Changing a nanobody against an NmrA family protein

The target is an NmrA family NAD(P)-binding protein from Streptosporangiaceae: MARLGLPATFLRPVSFMENYTGGYHLHDGAVATAFAADTPQQIMAVDDVGAFAALAFARPGEWIGRAVDLAGDELTPRRIAAAISEAIGRPLPYVRIPIEVIAQAGEEFAYAYTWLNERGYRADVAFTRALHPGLMDLRTWLRRTGAAQIAGFLAGRQDR

The starting binder is a nanobody, numbered sequentially along its chain: QVQLQESGGGLVQPGGSLRLSCAASGSRFVLLWTGWYRQVPGKERELVATINFNGITRFADSARGRFTISRGNAKNTVYLQMNNLKPEDTAVYYCWSTVFSPGFSNTWGQGTQVTVSS

Predicted starting complex, target first:
């Protein structure tokens, strides 16, 4: 009965590393997003969100009623593309999609990306890692799973 | 959701020309990269040409110098102009696009047959 009346914990993960494994951020042989190449991004592996959910269930008194921003790594889009290129052994350049191009689908999307570009990300990567020492940075995620998924996606386009 | 419809395929003699069109339809979208792939039965689907949101184009070596790709002015249509067609250009041609349509995704058309035969 008590859990029916308890406040929820809000886990607020940043962007997912998995967005770089397929057609979300891989376009025509490039890594592409609407962010400027040198504007730092905070990213996190999806599996690490599950780890934090388990922590919140195991210790509800420490988490209930809190909103926690989570991030596994912080890199510029240029450095993300470089890390992927190194991990898969082939170059993937970074291409910025201008916010005004996004606006062609609706101005509210341009405002959202402008807001995020200007405000930045507010998670504390060191604090996130202190809570979960197994938290993956981008290099670790690429080594464990990401590079194989990206290479498979790129090869799949050629297998047809 | 965004849909692609190809048109303009058909039978043509060697040395002839065809213009393929790919019309995108849907609600609240923009084409980011759009292009053409082709496939001969029993072979891999291969890139022919792409054009991005800035009008920058890429071509396979087999298409370079004979084919051009363009976007309609204010329209969600992409054209492939194929000149000096050869029997080796016989294939099913698929339009492909990466789209922002709240979120990023990609999509394929159903394909249009191009046959180059005397």
């Amino acid at each position: 009965m008590a859990r029916l009346g308890l406040p929820a914990t809000f886990l607020r993960p940043v962007s997912f590393m998995e967005n770089y494994t397929g057609g979300y951020h891989l376009h025509d042989g490039a890594v592409a997003t609407a962010f400027a190449a040198d504007t730092p991004q905070q990213i996190m592996a999806v599996d690490d969100v599950g780890a934090f959910a388990a922590l919140a269930f195991a210790r509800p008194g420490e988490w209930i009623g809190r909103a926690v921003d989570l991030a596994g790594d912080e890199l510029t889009p240029r450095r993300i593309a470089a890390a992927i290129s190194e991990a898969i052994g082939r170059p993937l350049p970074y291409v910025r999609i201008p916010i005004e191009v996004i606006a062609q689908a609706g101005e509210e999307f341009a405002y959202a990306y402008t807001w995020l570009n200007e405000r930045g990300y507010r998670a504390d990567v060191a604090f996130t890692r202190a809570l979960h020492p197994g938290l993956m940075d981008l290099r670790t995620w690429l080594r464990r799973t990401g590079a194989a998924q990206i290479a498979g996606f790129l090869a799949g386009r050629q297998d047809r | 959701q965004v849909q692609l419809q190809e048109s303009g395929g058909g039978l043509v003699q060697p040395g002839g020309s065809l213009r393929l069109s790919c019309a995108a339809s849907g609600s609240r979208f923009v084409l980011l990269w759009t292009g053409w792939y082709r496939q001969v039965p029993g072979k891999e689907r291969e890139l022919v040409a792409t054009i991005n949101f800035n009008g920058i184009t890429r071509f396979a070596d087999s298409a370079r110098g004979r084919f051009t790709i363009s976007r309609g002015n204010a329209k969600n249509t992409v054209y492939l102009q194929m000149n000096n067609l050869k029997p080796e250009d016989t294939a099913v041609y698929y339009c492909w696009s990466t789209v922002f349509s709240p979120g990023f995704s990609n999509t394929w058309g159903q394909g249009t047959q191009v046959t180059v035969s005397s």

All structures and binding effects here are predicted by computation rather than measured.

1. Q: What happens when the binder takes W to F at position 33 in CDR1 and T to D at position 98 in CDR3? A: The variant is more likely to bind, by the model, and becomes the template for further changes. D98 keeps threonine's hydrogen bond to target H27, touches G23 and forms a salt bridge with R157. F33 trades target A32, V95 and I97 for R157 and loses a hydrogen bond to D28, which binder N52 now supplies. The new charge pair is a plausible benefit, but neither change is tested alone.

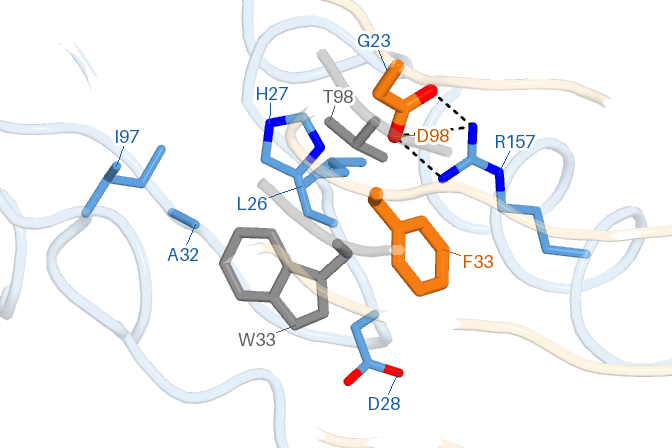
W to F at 33 and T to D at 98 near target H27, D28 and R157, with old side chains gray, new ones orange and target residues blue. Only one of the repeated predictions is pictured each time, with dashes for its possible hydrogen bonds; the discussion ignores those that don't recur across predictions.

2. Q: How does F to V at position 104 in CDR3 fare? A: It is far inferior by the score. Phenylalanine rests against target G23 and Y24, whereas valine makes no lasting contact, probably because it is too short. Binder F33 also loses target H27 and R157.

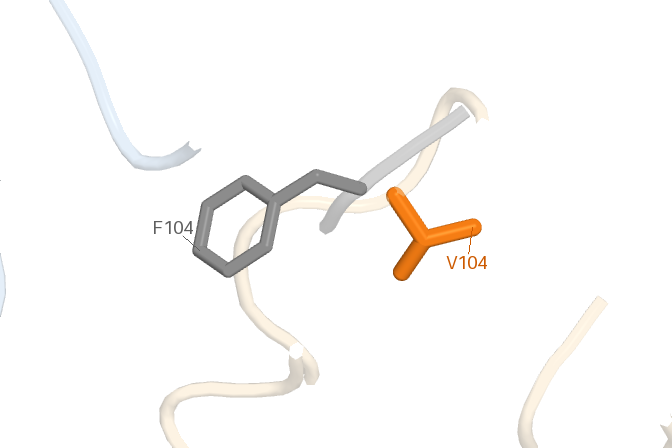
F to V at 104, with the old binder laid onto the new pose and no target residue close enough to draw.

3. Q: What does F to R at position 100 in CDR3 do? A: It is expected to hurt badly. Phenylalanine covers target I102, A105, F109 and Y113, a largely hydrophobic helical patch that presumably suits a charged side chain poorly. The variant cannot be placed reliably on the target.

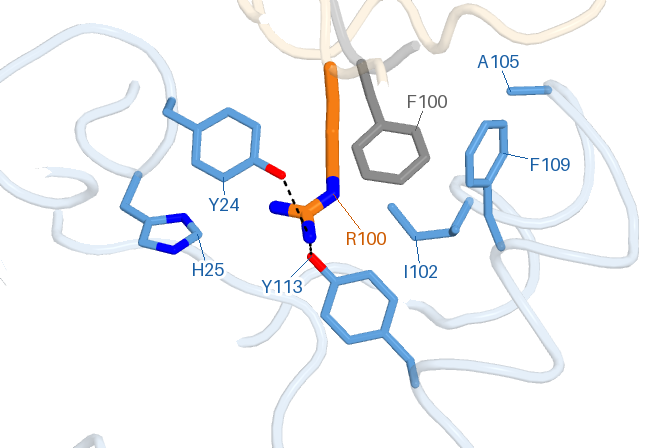
F to R at 100, near target I102, A105, F109 and Y113.

4. Q: What follows from D to F at position 98? A: Binding becomes much less likely, by the model. The binder shifts, and the ring meets target Y24, H27 and A32. These contacts apparently cannot replace the salt bridge to R157 and the hydrogen bond to H27.

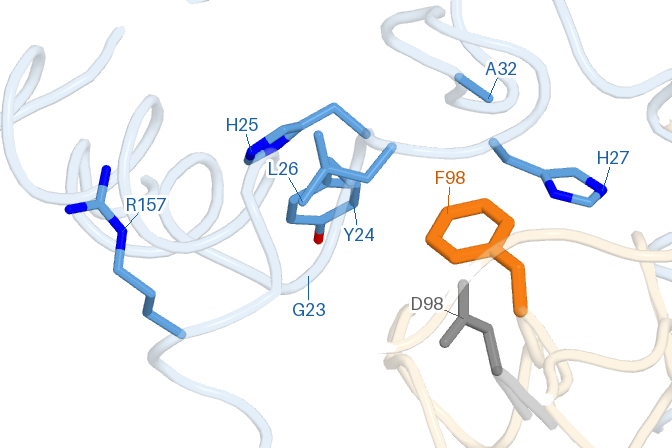
D to F at 98, near target Y24, H27, A32 and R157.

5. Q: What about F to N at position 33 with D to L at position 98? A: The pair is far inferior by the score. No dependable pose emerges. The ring lying against target H27, D28 and R157 disappears together with the charge paired to R157, so either loss could be responsible.

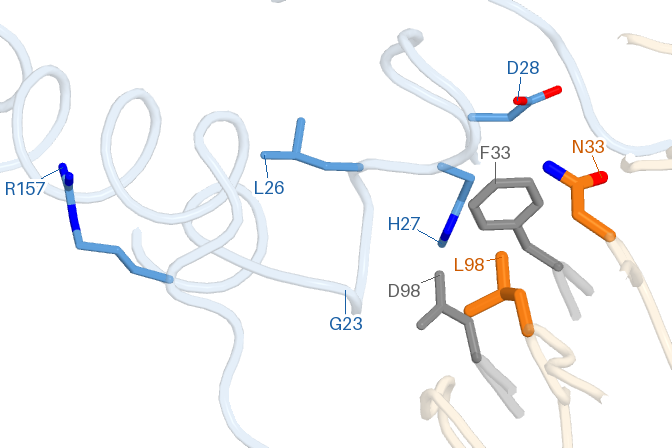
F to N at 33 and D to L at 98, near target H27, D28 and R157.

6. Q: How does N to L at position 54 in CDR2 fare? A: It is expected to help, and joins F33 and D98 in the template. Asparagine has no stable partner, while leucine reaches target P98. A nonpolar side chain against the proline ring probably extends the hydrophobic contact made by neighbouring binder F53.

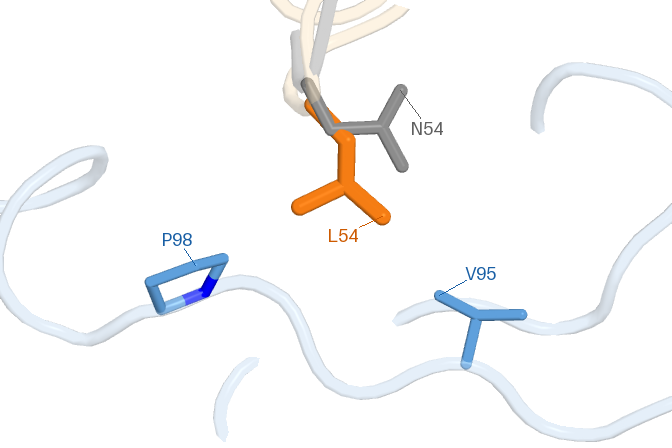
N to L at 54, near target V95 and P98.

7. Q: What does W to L at position 96 in CDR3 do? A: The variant is about level by the score, so the template keeps tryptophan. Both side chains lie against target R157, suggesting that this contact does not require a large ring. Binder F33 loses target H27 at no evident cost.

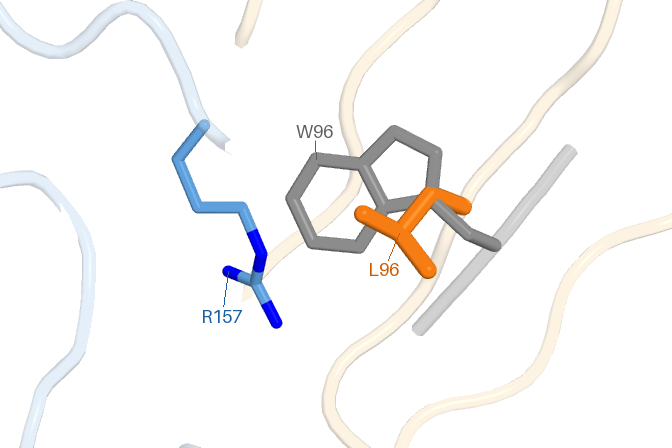
W to L at 96, near target R157.

8. Q: What happens in CDR2 with N to G at position 52 and F to W at position 53? A: The variant is far less likely to bind, by the model. Glycine gives up the hydrogen bond to target D28. Tryptophan keeps target A32, V95 and I97 and adds H27 and V101, but both it and binder L54 lose target P98. The missing bond, the bulkier ring or both may be responsible.

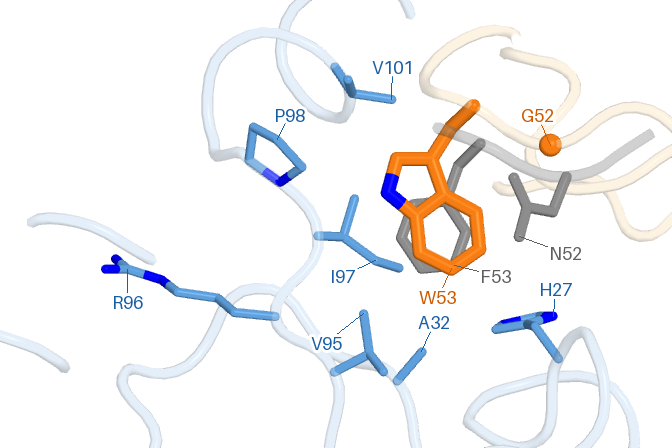
N to G at 52 and F to W at 53, near target V95, I97, P98 and V101.

9. Q: What comes of F to K at position 53? A: A large drop in the likelihood of binding follows, by the model. Phenylalanine sits on target A32, V95, I97 and P98, all nonpolar. The variant's pose is uncertain, but lysine's charge seems a poor match for that surface.

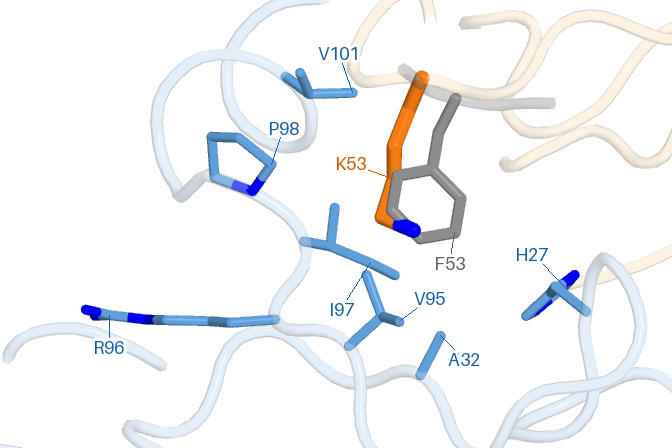
F to K at 53, near target A32, V95, I97 and P98.

10. Q: How does V to A at position 30 in CDR1 combine with F to Y at position 53? A: Together they are expected to hurt greatly. Alanine shortens a side chain that touches target V101, Q104 and A105, while tyrosine brings a hydroxyl to a ring with nonpolar partners. With two changes and no trustworthy pose, the cause stays open.

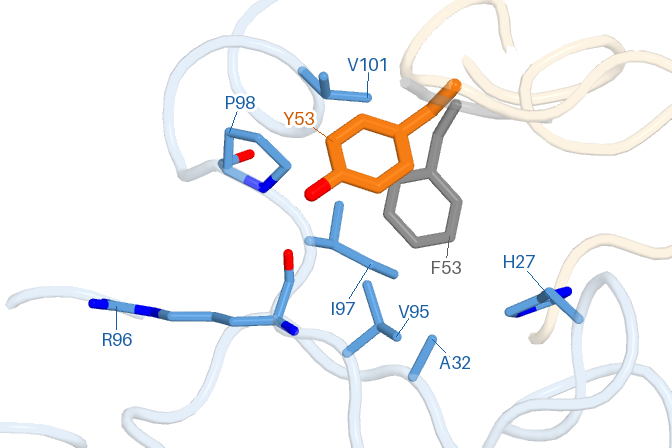
F to Y at 53 near target V95, I97 and P98, with the variant laid onto the template's pose.

11. Q: What about W to L at position 96 with G to L at position 103, both in CDR3? A: Binding is about as likely as before, by the model, and the template stays. L96 again preserves the contact with target R157, and position 103 has no lasting target contact with either residue.

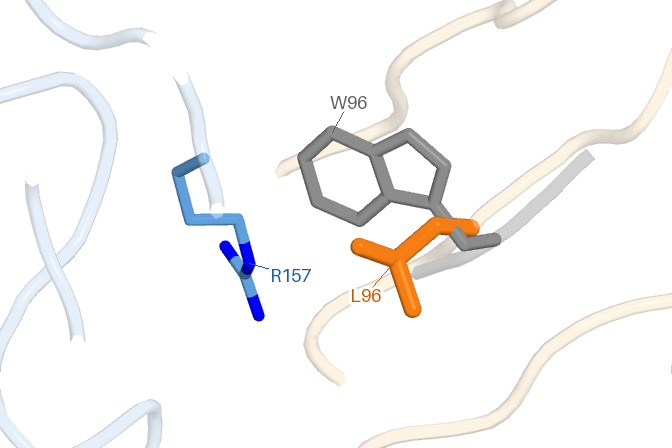
W to L at 96 in this variant, near target R157.

12. Q: What follows from D to F at position 98 with N to S at position 106 in CDR3? A: By the score, the variant is far inferior. Its placement is unreliable. N106 only grazes target G23, F153 and R157, whereas the change at 98 is already costly alone in variant 4 and could suffice here.

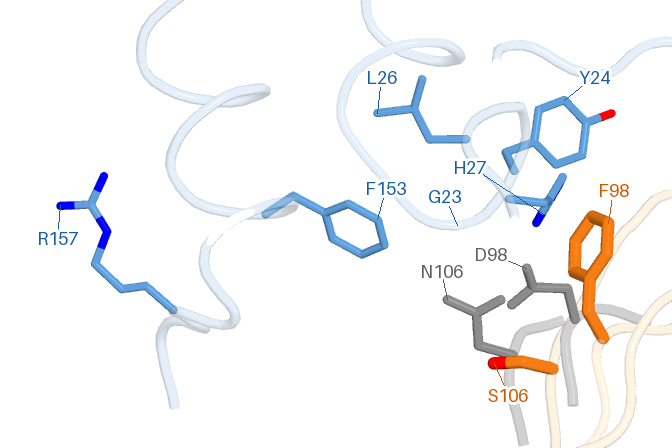
D to F at 98 and N to S at 106, near target G23, H27, F153 and R157.

13. Q: What do D to W at position 98 and F to P at position 100 do? A: They are expected to hurt severely. No credible pose is found. The changes remove both the acid paired with target R157 and the ring on the helical patch, and proline may also distort CDR3. Their shares cannot be separated.

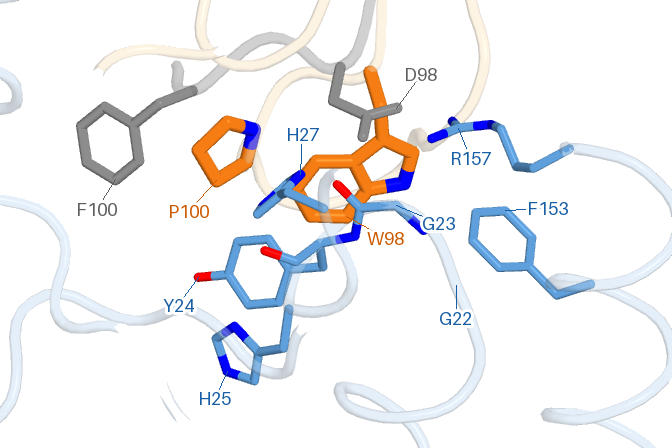
D to W at 98 and F to P at 100 near target Y24, H27 and R157, with the variant laid onto the template's pose.

14. Q: How does F to W at position 33 fare with D to S at position 98? A: The model makes binding much less likely. W33 regains its starting contacts, including the hydrogen bond to target D28. Serine, like the original threonine, bonds to target H27 but offers R157 no salt bridge. This supports the pairing of F33 with D98 and suggests that the H27 bond alone is insufficient.

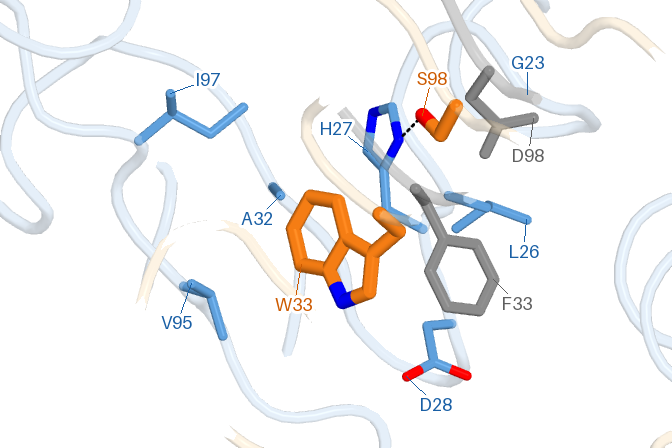
F to W at 33 and D to S at 98, near target H27, D28, A32 and I97.

15. Q: What happens with F to K at position 33 and P to F at position 102 in CDR3? A: The result is far inferior by the score. Lysine forms a salt bridge with target D28 and touches D159, but gives up H27 and R157. Position 102 loses target F109, and binder Y37 loses its hydrogen bond to the backbone of target R157. An added salt bridge evidently does not guarantee a net gain.

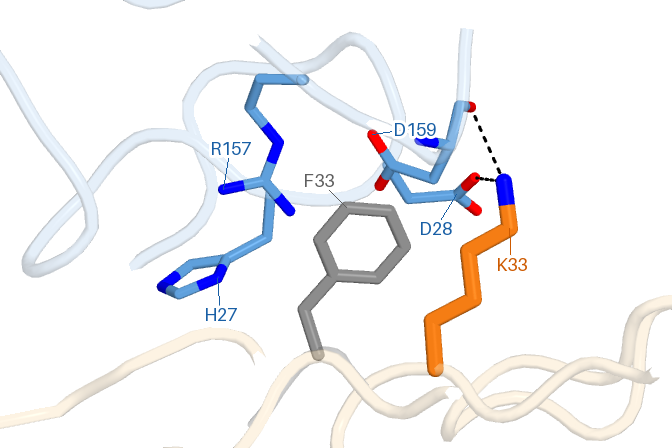
F to K at 33, near target H27, D28, R157 and D159.

16. Q: What does F to Y at position 104 do? A: It is expected to make little difference, and the template keeps phenylalanine. Tyrosine loses target G23 and only brushes Y24. The contacts therefore do not explain why it fares so much better than valine; perhaps an aromatic ring supports the loop's shape.

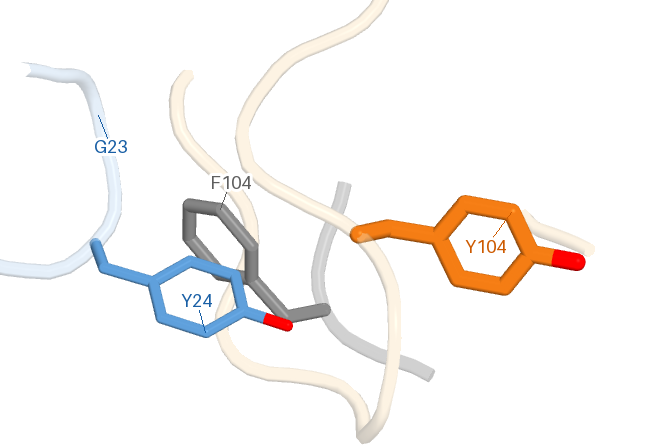
F to Y at 104, near target G23 and Y24.

17. Q: How does P to F at position 102 fare alone? A: The variant is far less likely to bind, by the model. Phenylalanine touches target F109 as proline does, but binder R28, V30 and L32 lose target F109, A105 and H27, respectively, while other contacts form. Proline may hold CDR3 in a shape that lets CDR1 settle, which would also fit variant 15.

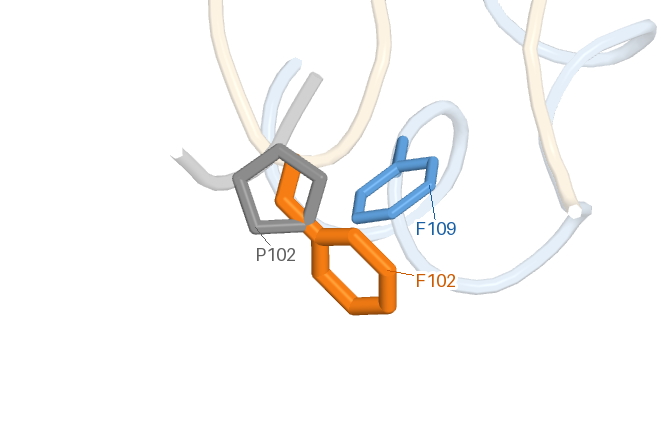
P to F at 102, near target F109.

The best design, far superior to the start by the score, carries W to F at position 33, N to L at position 54 and T to D at position 98: QVQLQESGGGLVQPGGSLRLSCAASGSRFVLLFTGWYRQVPGKERELVATINFLGITRFADSARGRFTISRGNAKNTVYLQMNNLKPEDTAVYYCWSDVFSPGFSNTWGQGTQVTVSS

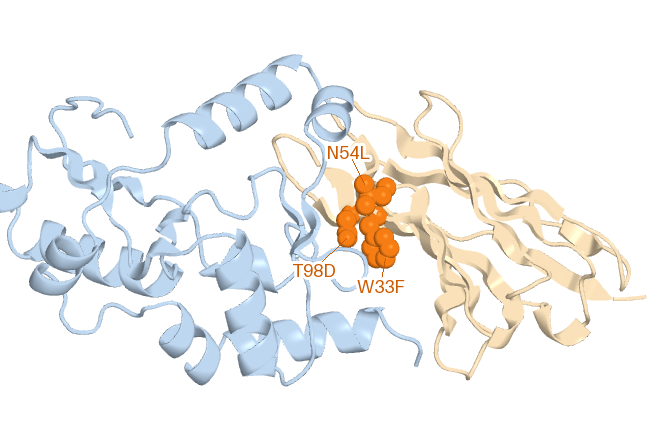
The final complex, with the target pale blue, the binder pale orange and side chains that differ from the start as orange spheres.

The predictions favor a binder that meets the target's H27, D28 and R157 with matching polar groups. Aspartate at binder position 98, accompanied by phenylalanine at 33, engages H27 and R157. Binder N52 and R58 give target D28 a hydrogen bond and a salt bridge.

On the target's hydrophobic surfaces, they favor nonpolar side chains: phenylalanine at binder position 100 against I102, A105, F109 and Y113, phenylalanine at 53 against A32, V95, I97 and P98, and leucine at 54 against P98. CDR3 does best with proline at 102 and an aromatic ring at 104, while 96 and 103 tolerate leucine. The changes to avoid, by the model, are a positive charge at 53 or 100, loss of the acid at 98, a bulky ring at 102 and a small side chain at 104.